Biochemist: The target is the bacterial IS66 family insertion sequence element accessory protein TnpB: MIGLSGIKRFYLYRSSVDMRKSFRGLCGIVNNELKRDPMNGDGYVFINKRRTLIKILVWDRTGYLIYYKRLERGTIEIPATGSNQLSISTLVMMLEGIKLTTIQHRKRYKSGVGIRA

The starting minibinder is: QKYADAIFQSKVMYGDMPFLEILTGKIPLPVFKAKPGSPEQDLLDKMFASLPEGGLFDEFDNFSEENKGLSPEDMQKEFSKKIKDMLDKLAQ

A model of the two together, with the target as the first chain:
């Protein structure tokens, strides 16, 4: 994924977030809700209520970066309950609007199956 | 006002990416950068707080619908001017 290489771990904040929050608001969630250091180089993933918008907050030694994407079609699939840590492959599928639960539920991958992005 | 100009020129175009191509999805993942405690951080926080939840994506959709007669080049120029004017007001 362009711009995300070098980030070791991604953490998902599972509560919905108003995407009008940006640097200070998202750092506050990392500190106060996730109980983590937003400057530790990990990527922190936030999704709005409608699951059409995603922000990724990361510290890159010289400042905070916010990666921001709107899905043009479909919605972002949230992985099943469990660890808040996301693999890079899961994050890429979320950013591309690919259904996670359909793939996991059927235990097979169909070429061309997916949510319109 | 001076900080608003610097933020628009540097942050929107950071990484040598065209602003319009980022907003229209031709560049897959737009990025904004700000140092903690900087005027740029404050201004970007204010900008997103004043825009719809879809931010610059929603704002551009509305702008482009209202201005369908513009060429792509003129669309980019006029939208950039609109956003710059908004940032200048927020910086006051």
């Amino acid at each position: 994924m362009i711009g995300l290489s070098g980030i070791k771990r991604f953490y998902l904040y599972r509560s919905s977030v108003d995407m009008r929050k940006s640097f200070r608001g998202l750092c506050g969630i990392v500190n106060n809700e996730l109980k983590r250091d937003p400057m530790n180089g990990d990527g922190y993933v936030f999704i709005n209520k409608r699951r059409t918008l995603i922000k990724i907050l990361v510290w890159d030694r010289t400042g905070y970066l916010i990666y921001y994407k709107r899905l043009e079609r479909g919605t972002i699939e949230i992985p099943a309950t469990g660890s808040n840590q996301l693999s890079i492959s899961t994050l890429v599928m979320m950013l591309e609007g690919i259904k996670l639960t359909t793939i996991q539920h059927r235990k097979r991958y169909k070429s061309g199956v997916g949510i319109r992005a | 006002q001076k900080y608003a100009d610097a933020i628009f020129q540097s942050k929107v175009m950071y990484g040598d990416m065209p602003f319009l191509e980022i907003l229209t999805g031709k560049i897959p993942l737009p990025v904004f950068k700000a140092k903690p405690g900087s005027p740029e951080q404050d201004l970007l926080d204010k900008m997103f707080a004043s825009l719809p939840e879809g931010g610059l994506f929603d704002e551009f959709d509305n702008f482009s619908e209202e201005n369908k007669g513009l060429s792509p080049e003129d669309m980019q120029k006029e939208f950039s001017k609109k956003i710059k004017d908004m940032l200048d007001k927020l910086a006051q």

Structural biologist: Every structure and binding outcome here comes from prediction, not measurement.

Biochemist: K11Q changes Lys11 in the binder's first helix, which has no steady target contact. Gain, loss, or wash?

Structural biologist: A predicted loss. Gln11 makes no steady contact either, while binder Asp45 and Glu53 stop packing against target Arg24 and Leu53, respectively. The contacts don't explain how the effect travels that far.

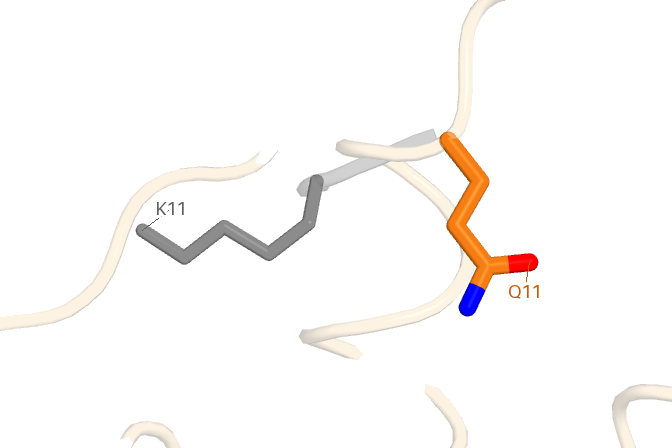
K11Q, with no target residue close enough to draw; close-ups show old side chains gray, new ones orange and target residues blue. Here and below, any dashes link polar atoms that lie close in one sampled model; only those that persist from model to model count as bonds in the text.

Biochemist: Binder Asp42, in the second helix, forms a salt bridge with target Arg24, and binder loop residue Leu51 grazes target Arg20. Does D42N with L51E favour binding or disfavour it?

Structural biologist: It strongly disfavours predicted binding, and no reliable complex emerges. Losing the salt bridge could be responsible, as could adding an acid near target Asp18, but this pair can't separate them.

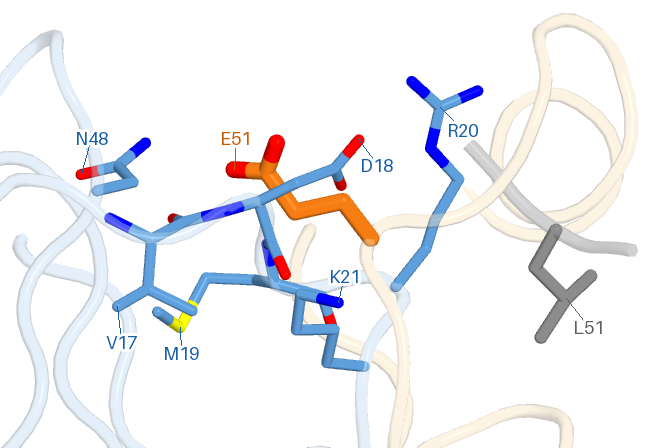
L51E overlaid on the earlier pose, near target Asp18, Met19 and Arg20.

Biochemist: Binder Phe48, also in the second helix, rests against target Arg20, Ser22 and Tyr68. Is F48W, together with L51Y near Arg20, tolerated without loss of affinity?

Structural biologist: No, predicted affinity falls sharply, and the binder can't be placed with confidence. Larger rings may crowd this patch, though neither mutation can be blamed individually.

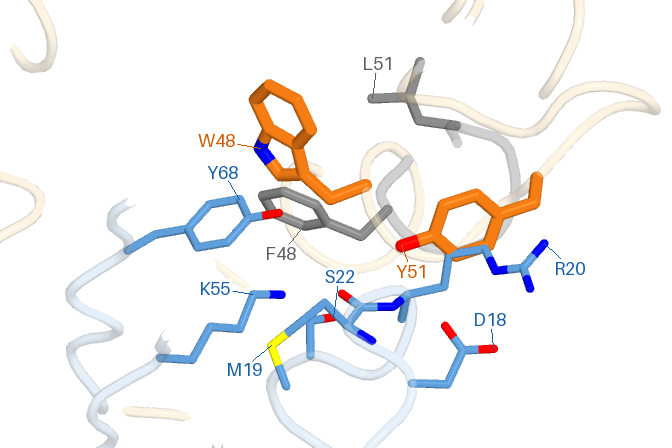
F48W and L51Y overlaid on the earlier pose, beside target Arg20, Ser22 and Tyr68.

Biochemist: Asp58, in the binder's third helix, pairs with target Arg70. Should D58N be considered a downgrade?

Structural biologist: Yes, a large predicted downgrade. Asn58 only brushes Arg70, and binder Asp45 and Glu53 lose contacts too. Asparagine is about the same size but neutral, so the charge probably helps anchor this helix.

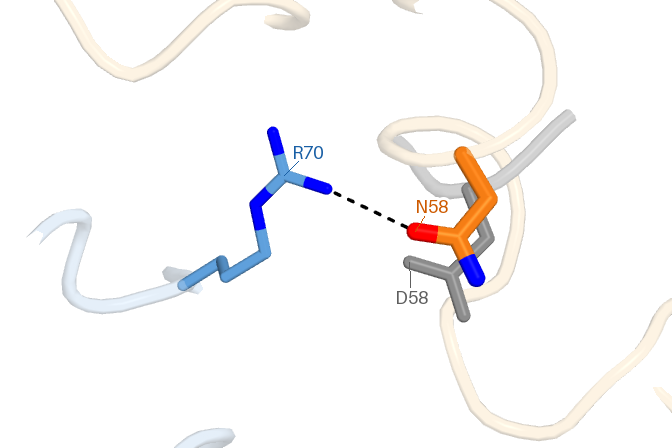
D58N beside target Arg70.

Biochemist: Binder Asp45, in the second helix, hydrogen-bonds to target Ser22 and the backbone of Phe23 and Arg24, and salt-bridges Arg24. Quick check on D45R: gain, loss, or wash?

Structural biologist: A heavy predicted loss, with no dependable bound structure. Aspartate can accept hydrogen bonds from backbone amides; arginine can't take that role and would probably repel Arg24.

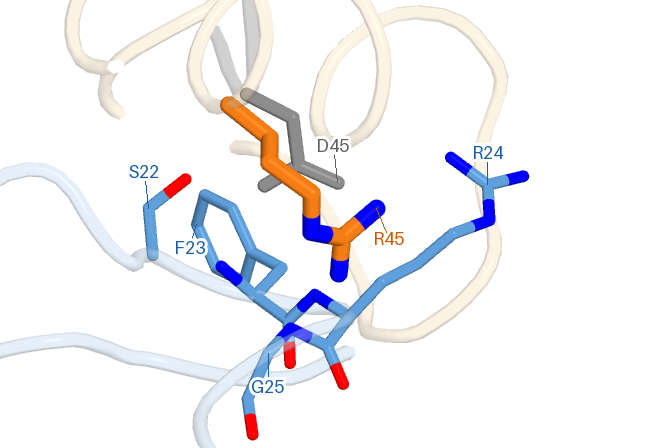
D45R overlaid on the earlier pose, by target Ser22, Phe23 and Arg24.

Biochemist: Binder loop residue Glu53 touches target Met19, Asn48, Leu53 and the like-charged Asp18, and hydrogen-bonds to Tyr68 and the Met19 backbone. Does E53D favour binding or disfavour it?

Structural biologist: Disfavours it, by prediction. The binder shifts, bringing its Phe19 against target Leu95, and Asp53 keeps only the unfavourable closeness to Asp18. The shorter side chain probably can't reach the Met19 backbone.

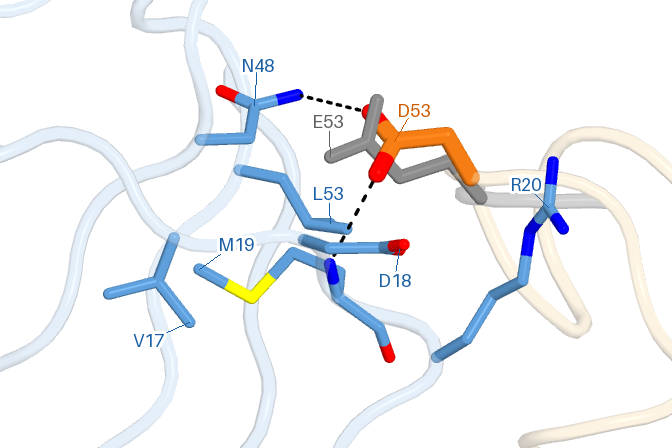
E53D among target Asp18, Met19, Asn48 and Leu53.

Biochemist: Pro30, in the binder's strand, shares a backbone hydrogen bond with target Tyr68. Is P30L tolerated without loss of affinity?

Structural biologist: Yes, and predicted affinity even improves, so P30L is carried forward. The backbone bond stays, and binder Leu23 and Ile27 now meet target Ile2 and Lys69, respectively, although binder Gln41 loses its hydrogen bond to target Arg24. Removing proline's constraint may let the strand and adjoining loop settle better.

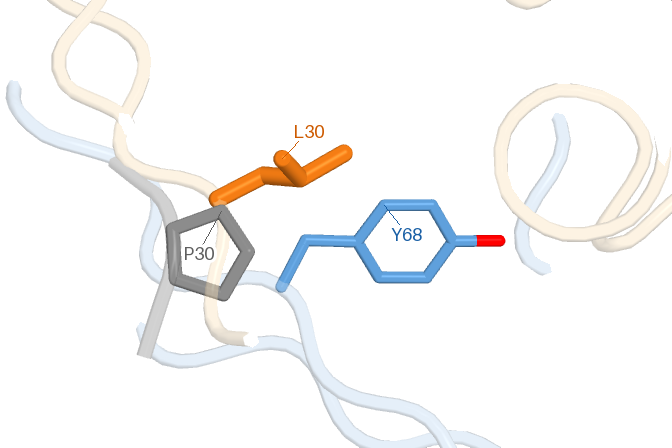
P30L beside target Tyr68.

Biochemist: Ile7, in the binder's first helix, has no lasting target contact. Is I7V a downgrade from the best design so far?

Structural biologist: No, essentially a lateral move in the predictions, and it isn't kept. Val7 has no lasting contact either, which may be why trimming it matters little.

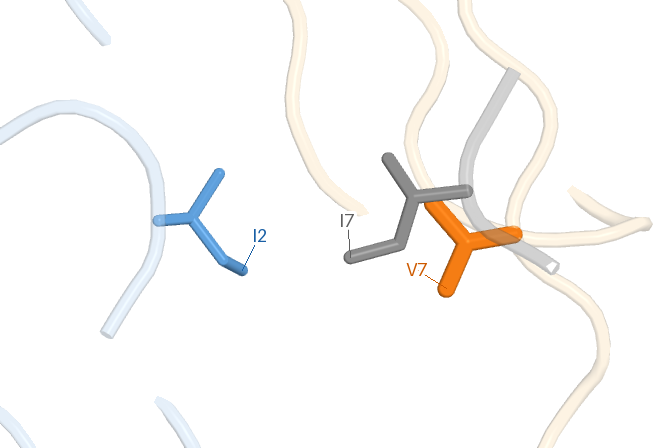
I7V with target Ile2.

Biochemist: Binder strand residue Val31 lies against target Tyr67. Is V31T a gain, loss, or wash?

Structural biologist: A predicted wash, so valine stays. Thr31 still meets Tyr67, probably because it has the same branched shape. Binder Gln41 regains its hydrogen bond to target Arg24, while binder Leu23 leaves target Ile2.

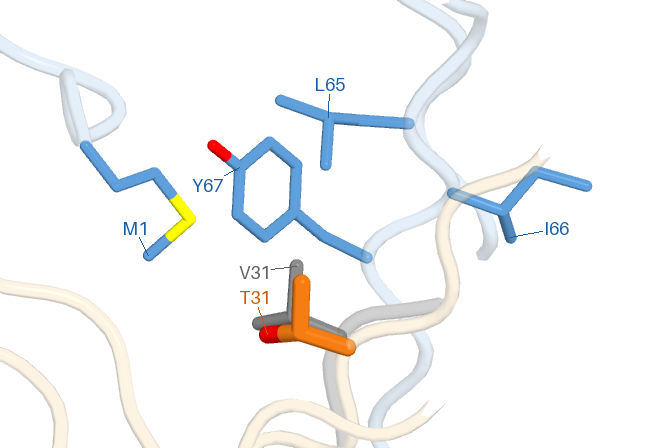
V31T near target Met1, Leu65 and Tyr67.

Biochemist: Phe57, in the binder's third helix, nestles among target Leu53, Tyr68, Lys69 and Arg70. Does F57E favour binding or disfavour it?

Structural biologist: It strongly disfavours modelled binding. The binder shifts, and Glu57 salt-bridges target Arg50 and hydrogen-bonds to Asn48 and Thr52, keeping only Leu53 of its old partners. Binder Glu53 also loses its hold on target Met19. The new polar contacts apparently can't repay the lost aromatic packing.

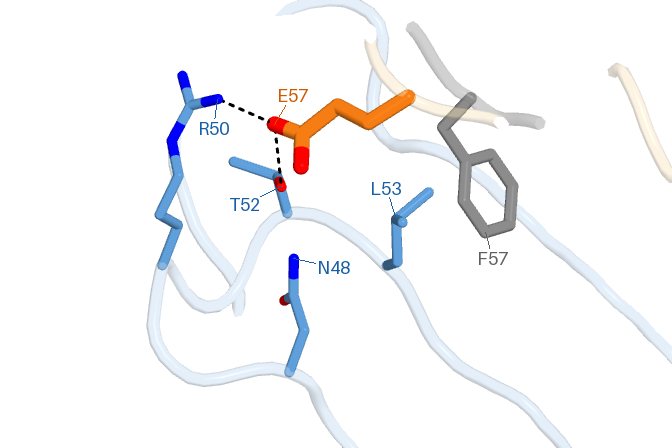
F57E with the old binder overlaid, near target Asn48, Arg50, Thr52 and Leu53.

Biochemist: Is F57K, putting a positive charge into that same patch, tolerated?

Structural biologist: No, much of the predicted affinity is lost, and the binder's placement becomes uncertain. With both charges faring badly, the position likely needs a large hydrophobic side chain.

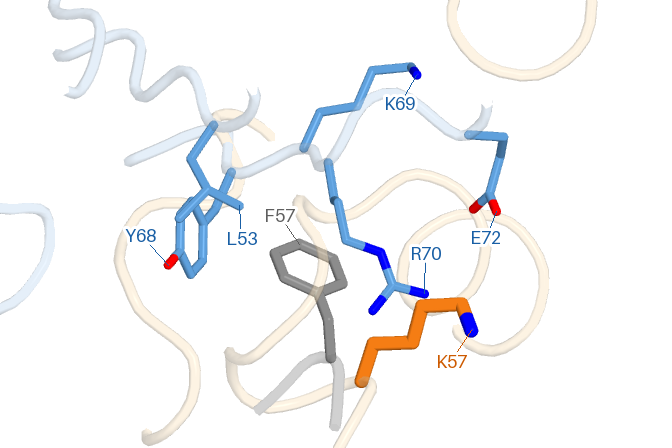
F57K overlaid on the earlier pose, among target Leu53, Tyr68, Lys69 and Arg70.

Biochemist: Binder strand residue Phe32 contacts target Phe23 and Tyr68 and pairs with the Ile66 backbone. Is F32E, combined with E53D at the loop contact with target Met19, a downgrade?

Structural biologist: Yes, a severe predicted downgrade, leaving no trustworthy complex. E53D was already unfavourable alone in the starting design, and placing a charge against two aromatic rings plausibly adds to the damage.

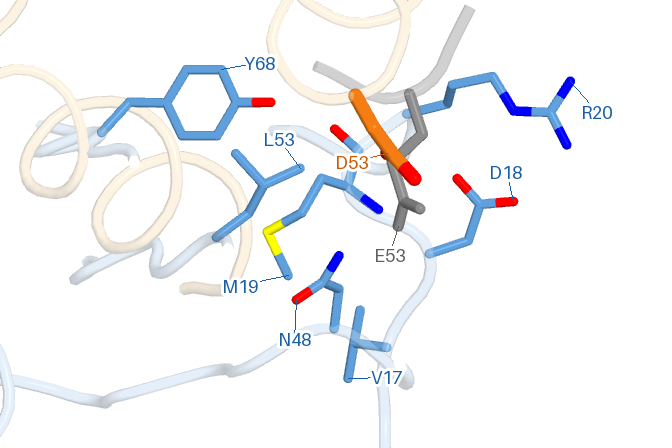
E53D overlaid on the earlier pose, near target Asp18, Met19 and Asn48.

Biochemist: Binder Val12 and Asn62, in the first and third helices, make no consistent target contact. V12K with N62D: gain, loss, or wash?

Structural biologist: A predicted gain, and both join P30L in the best design so far. Neither new residue engages the target steadily. Binder Ile27 moves its packing from target Lys69 to Arg70 and Glu72, binder Val31 picks up target Met1, and binder Leu23 leaves target Ile2. The effect seems indirect, and I can't assign it to either mutation.

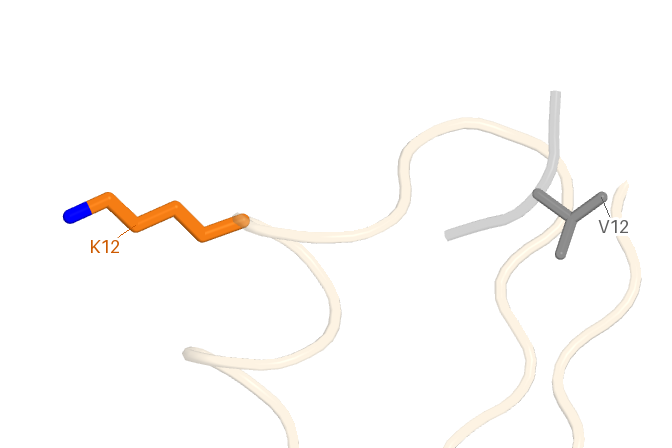
V12K with the old binder overlaid and no target residue close enough to draw.

Biochemist: Besides that packing, binder loop residue Ile27 hydrogen-bonds through its backbone to target Lys69. Does I27S, with F32P where the strand pairs with target Ile66, favour binding or disfavour it?

Structural biologist: It's predicted to disfavour it greatly, with no convincing bound arrangement. I suspect Pro32, which lacks both the aromatic ring and the amide hydrogen used in strand pairing, but this mutant alone can't establish that.

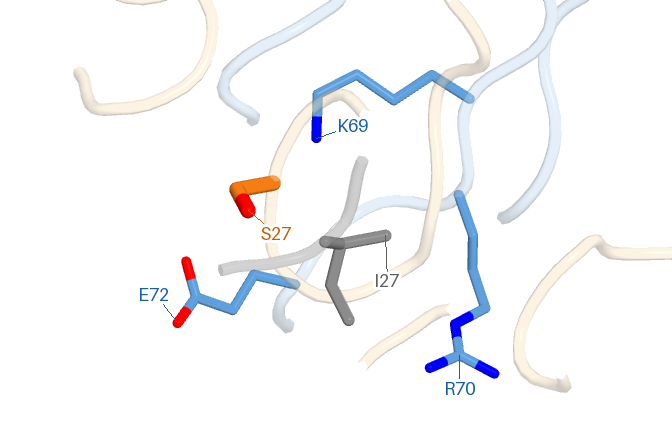
I27S overlaid on the earlier pose, by target Lys69, Arg70 and Glu72.

Biochemist: Neighbouring binder Pro28 only skims target Tyr68 and Lys69. Is I27S with P28V tolerated?

Structural biologist: Yes, with predicted affinity about unchanged, though neither is kept. Ser27 and Val28 make only glancing contacts, and binder Pro36 gains target Met39 while binder Val31 and Glu53 each shed some contact. The isoleucine's packing looks dispensable, which points further toward F32P in the previous mutant.

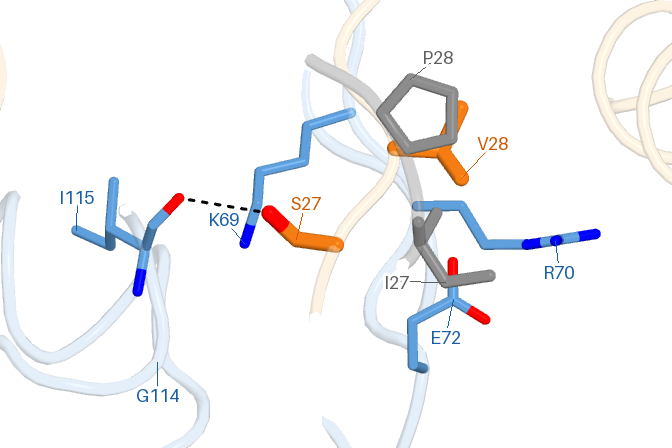
I27S and P28V near target Lys69, Arg70 and Glu72.

Biochemist: Should P28V with F32P, changing that lightly touching loop position and the ring against target Phe23 and Tyr68, be considered a downgrade?

Structural biologist: Yes, a large one by prediction. The binder shifts, and Pro32 loses the bond to target Ile66 and scarcely reaches Phe23. Binder Val28 takes over from Leu30 in pairing with target Tyr68. Both mutants containing F32P fare badly while their other mutations are tolerated together, so proline probably disrupts the strand.

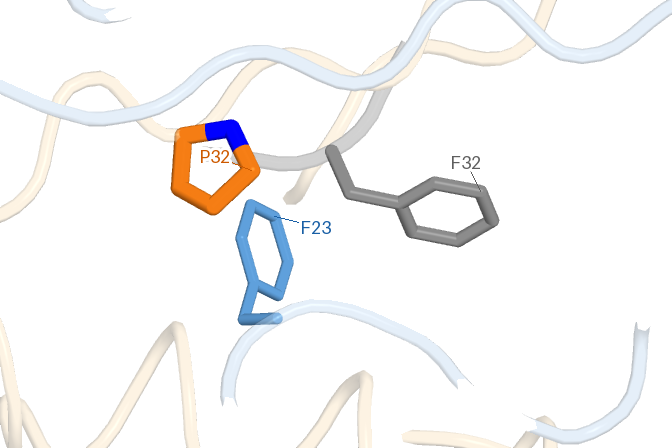
F32P with the old binder overlaid, beside target Phe23.

Biochemist: Gln41, in the binder's second helix, leans on target Phe23 and Arg24 and hydrogen-bonds to the latter. Does Q41M, with P28V in the loop, favour binding or disfavour it?

Structural biologist: Disfavours it, as computed. Met41 keeps Phe23 but loses Arg24. Binder Val28 and Ile27 form backbone hydrogen bonds to target Arg70, while Ile27 loses its packing. Losing glutamine's contact with Arg24 may be the cost, though Q41M isn't isolated, and P30L improved things despite losing that hydrogen bond.

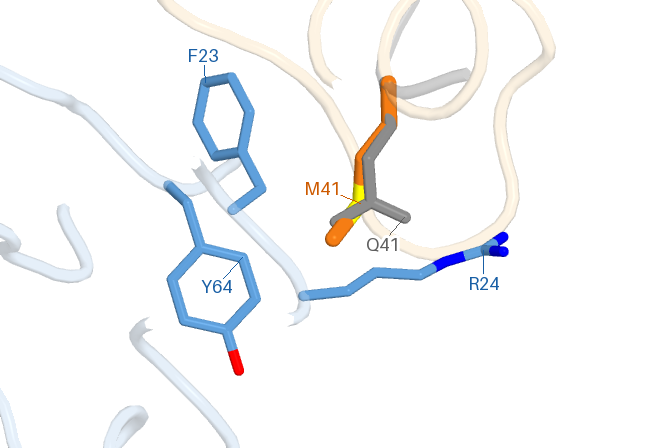
Q41M near target Phe23, Arg24 and Tyr64.

Biochemist: Which design comes out best overall?

Structural biologist: The one carrying V12K, P30L and N62D. It has a confidently modelled interface and is predicted to bind far better than the start: QKYADAIFQSKKMYGDMPFLEILTGKIPLLVFKAKPGSPEQDLLDKMFASLPEGGLFDEFDDFSEENKGLSPEDMQKEFSKKIKDMLDKLAQ

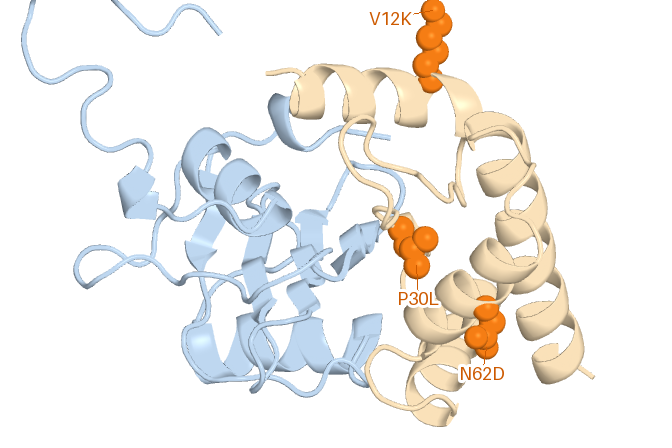
The final complex, with the target pale blue, the binder pale orange and side chains that differ from the start as orange spheres.

Biochemist: So what does this target want from a binder?

Structural biologist: The predictions favour a strand whose positions 30, 32 and 34 pair with the backbone of target Tyr68, Ile66 and Tyr64. Leucine is preferred to proline at binder position 30, while 31 accepts valine or threonine. Binder Phe32, Phe48 and Phe57 supply aromatic packing around target Tyr68, with the clearest evidence for Phe57.

Around that core, they favour binder acids: Asp45 and probably Asp42 facing target Arg24, Asp58 facing target Arg70, and a glutamate at 53 long enough to reach the target's Met19 backbone. They argue against neutralising or reversing those charges, shortening Glu53, or putting a charge at 57 or proline at 32. Less certainly, avoid an acid at 32, methionine at 41, or larger rings at 48 and 51 together. Positions without target contacts also deserve attention, since mutations there move predicted binding in both directions.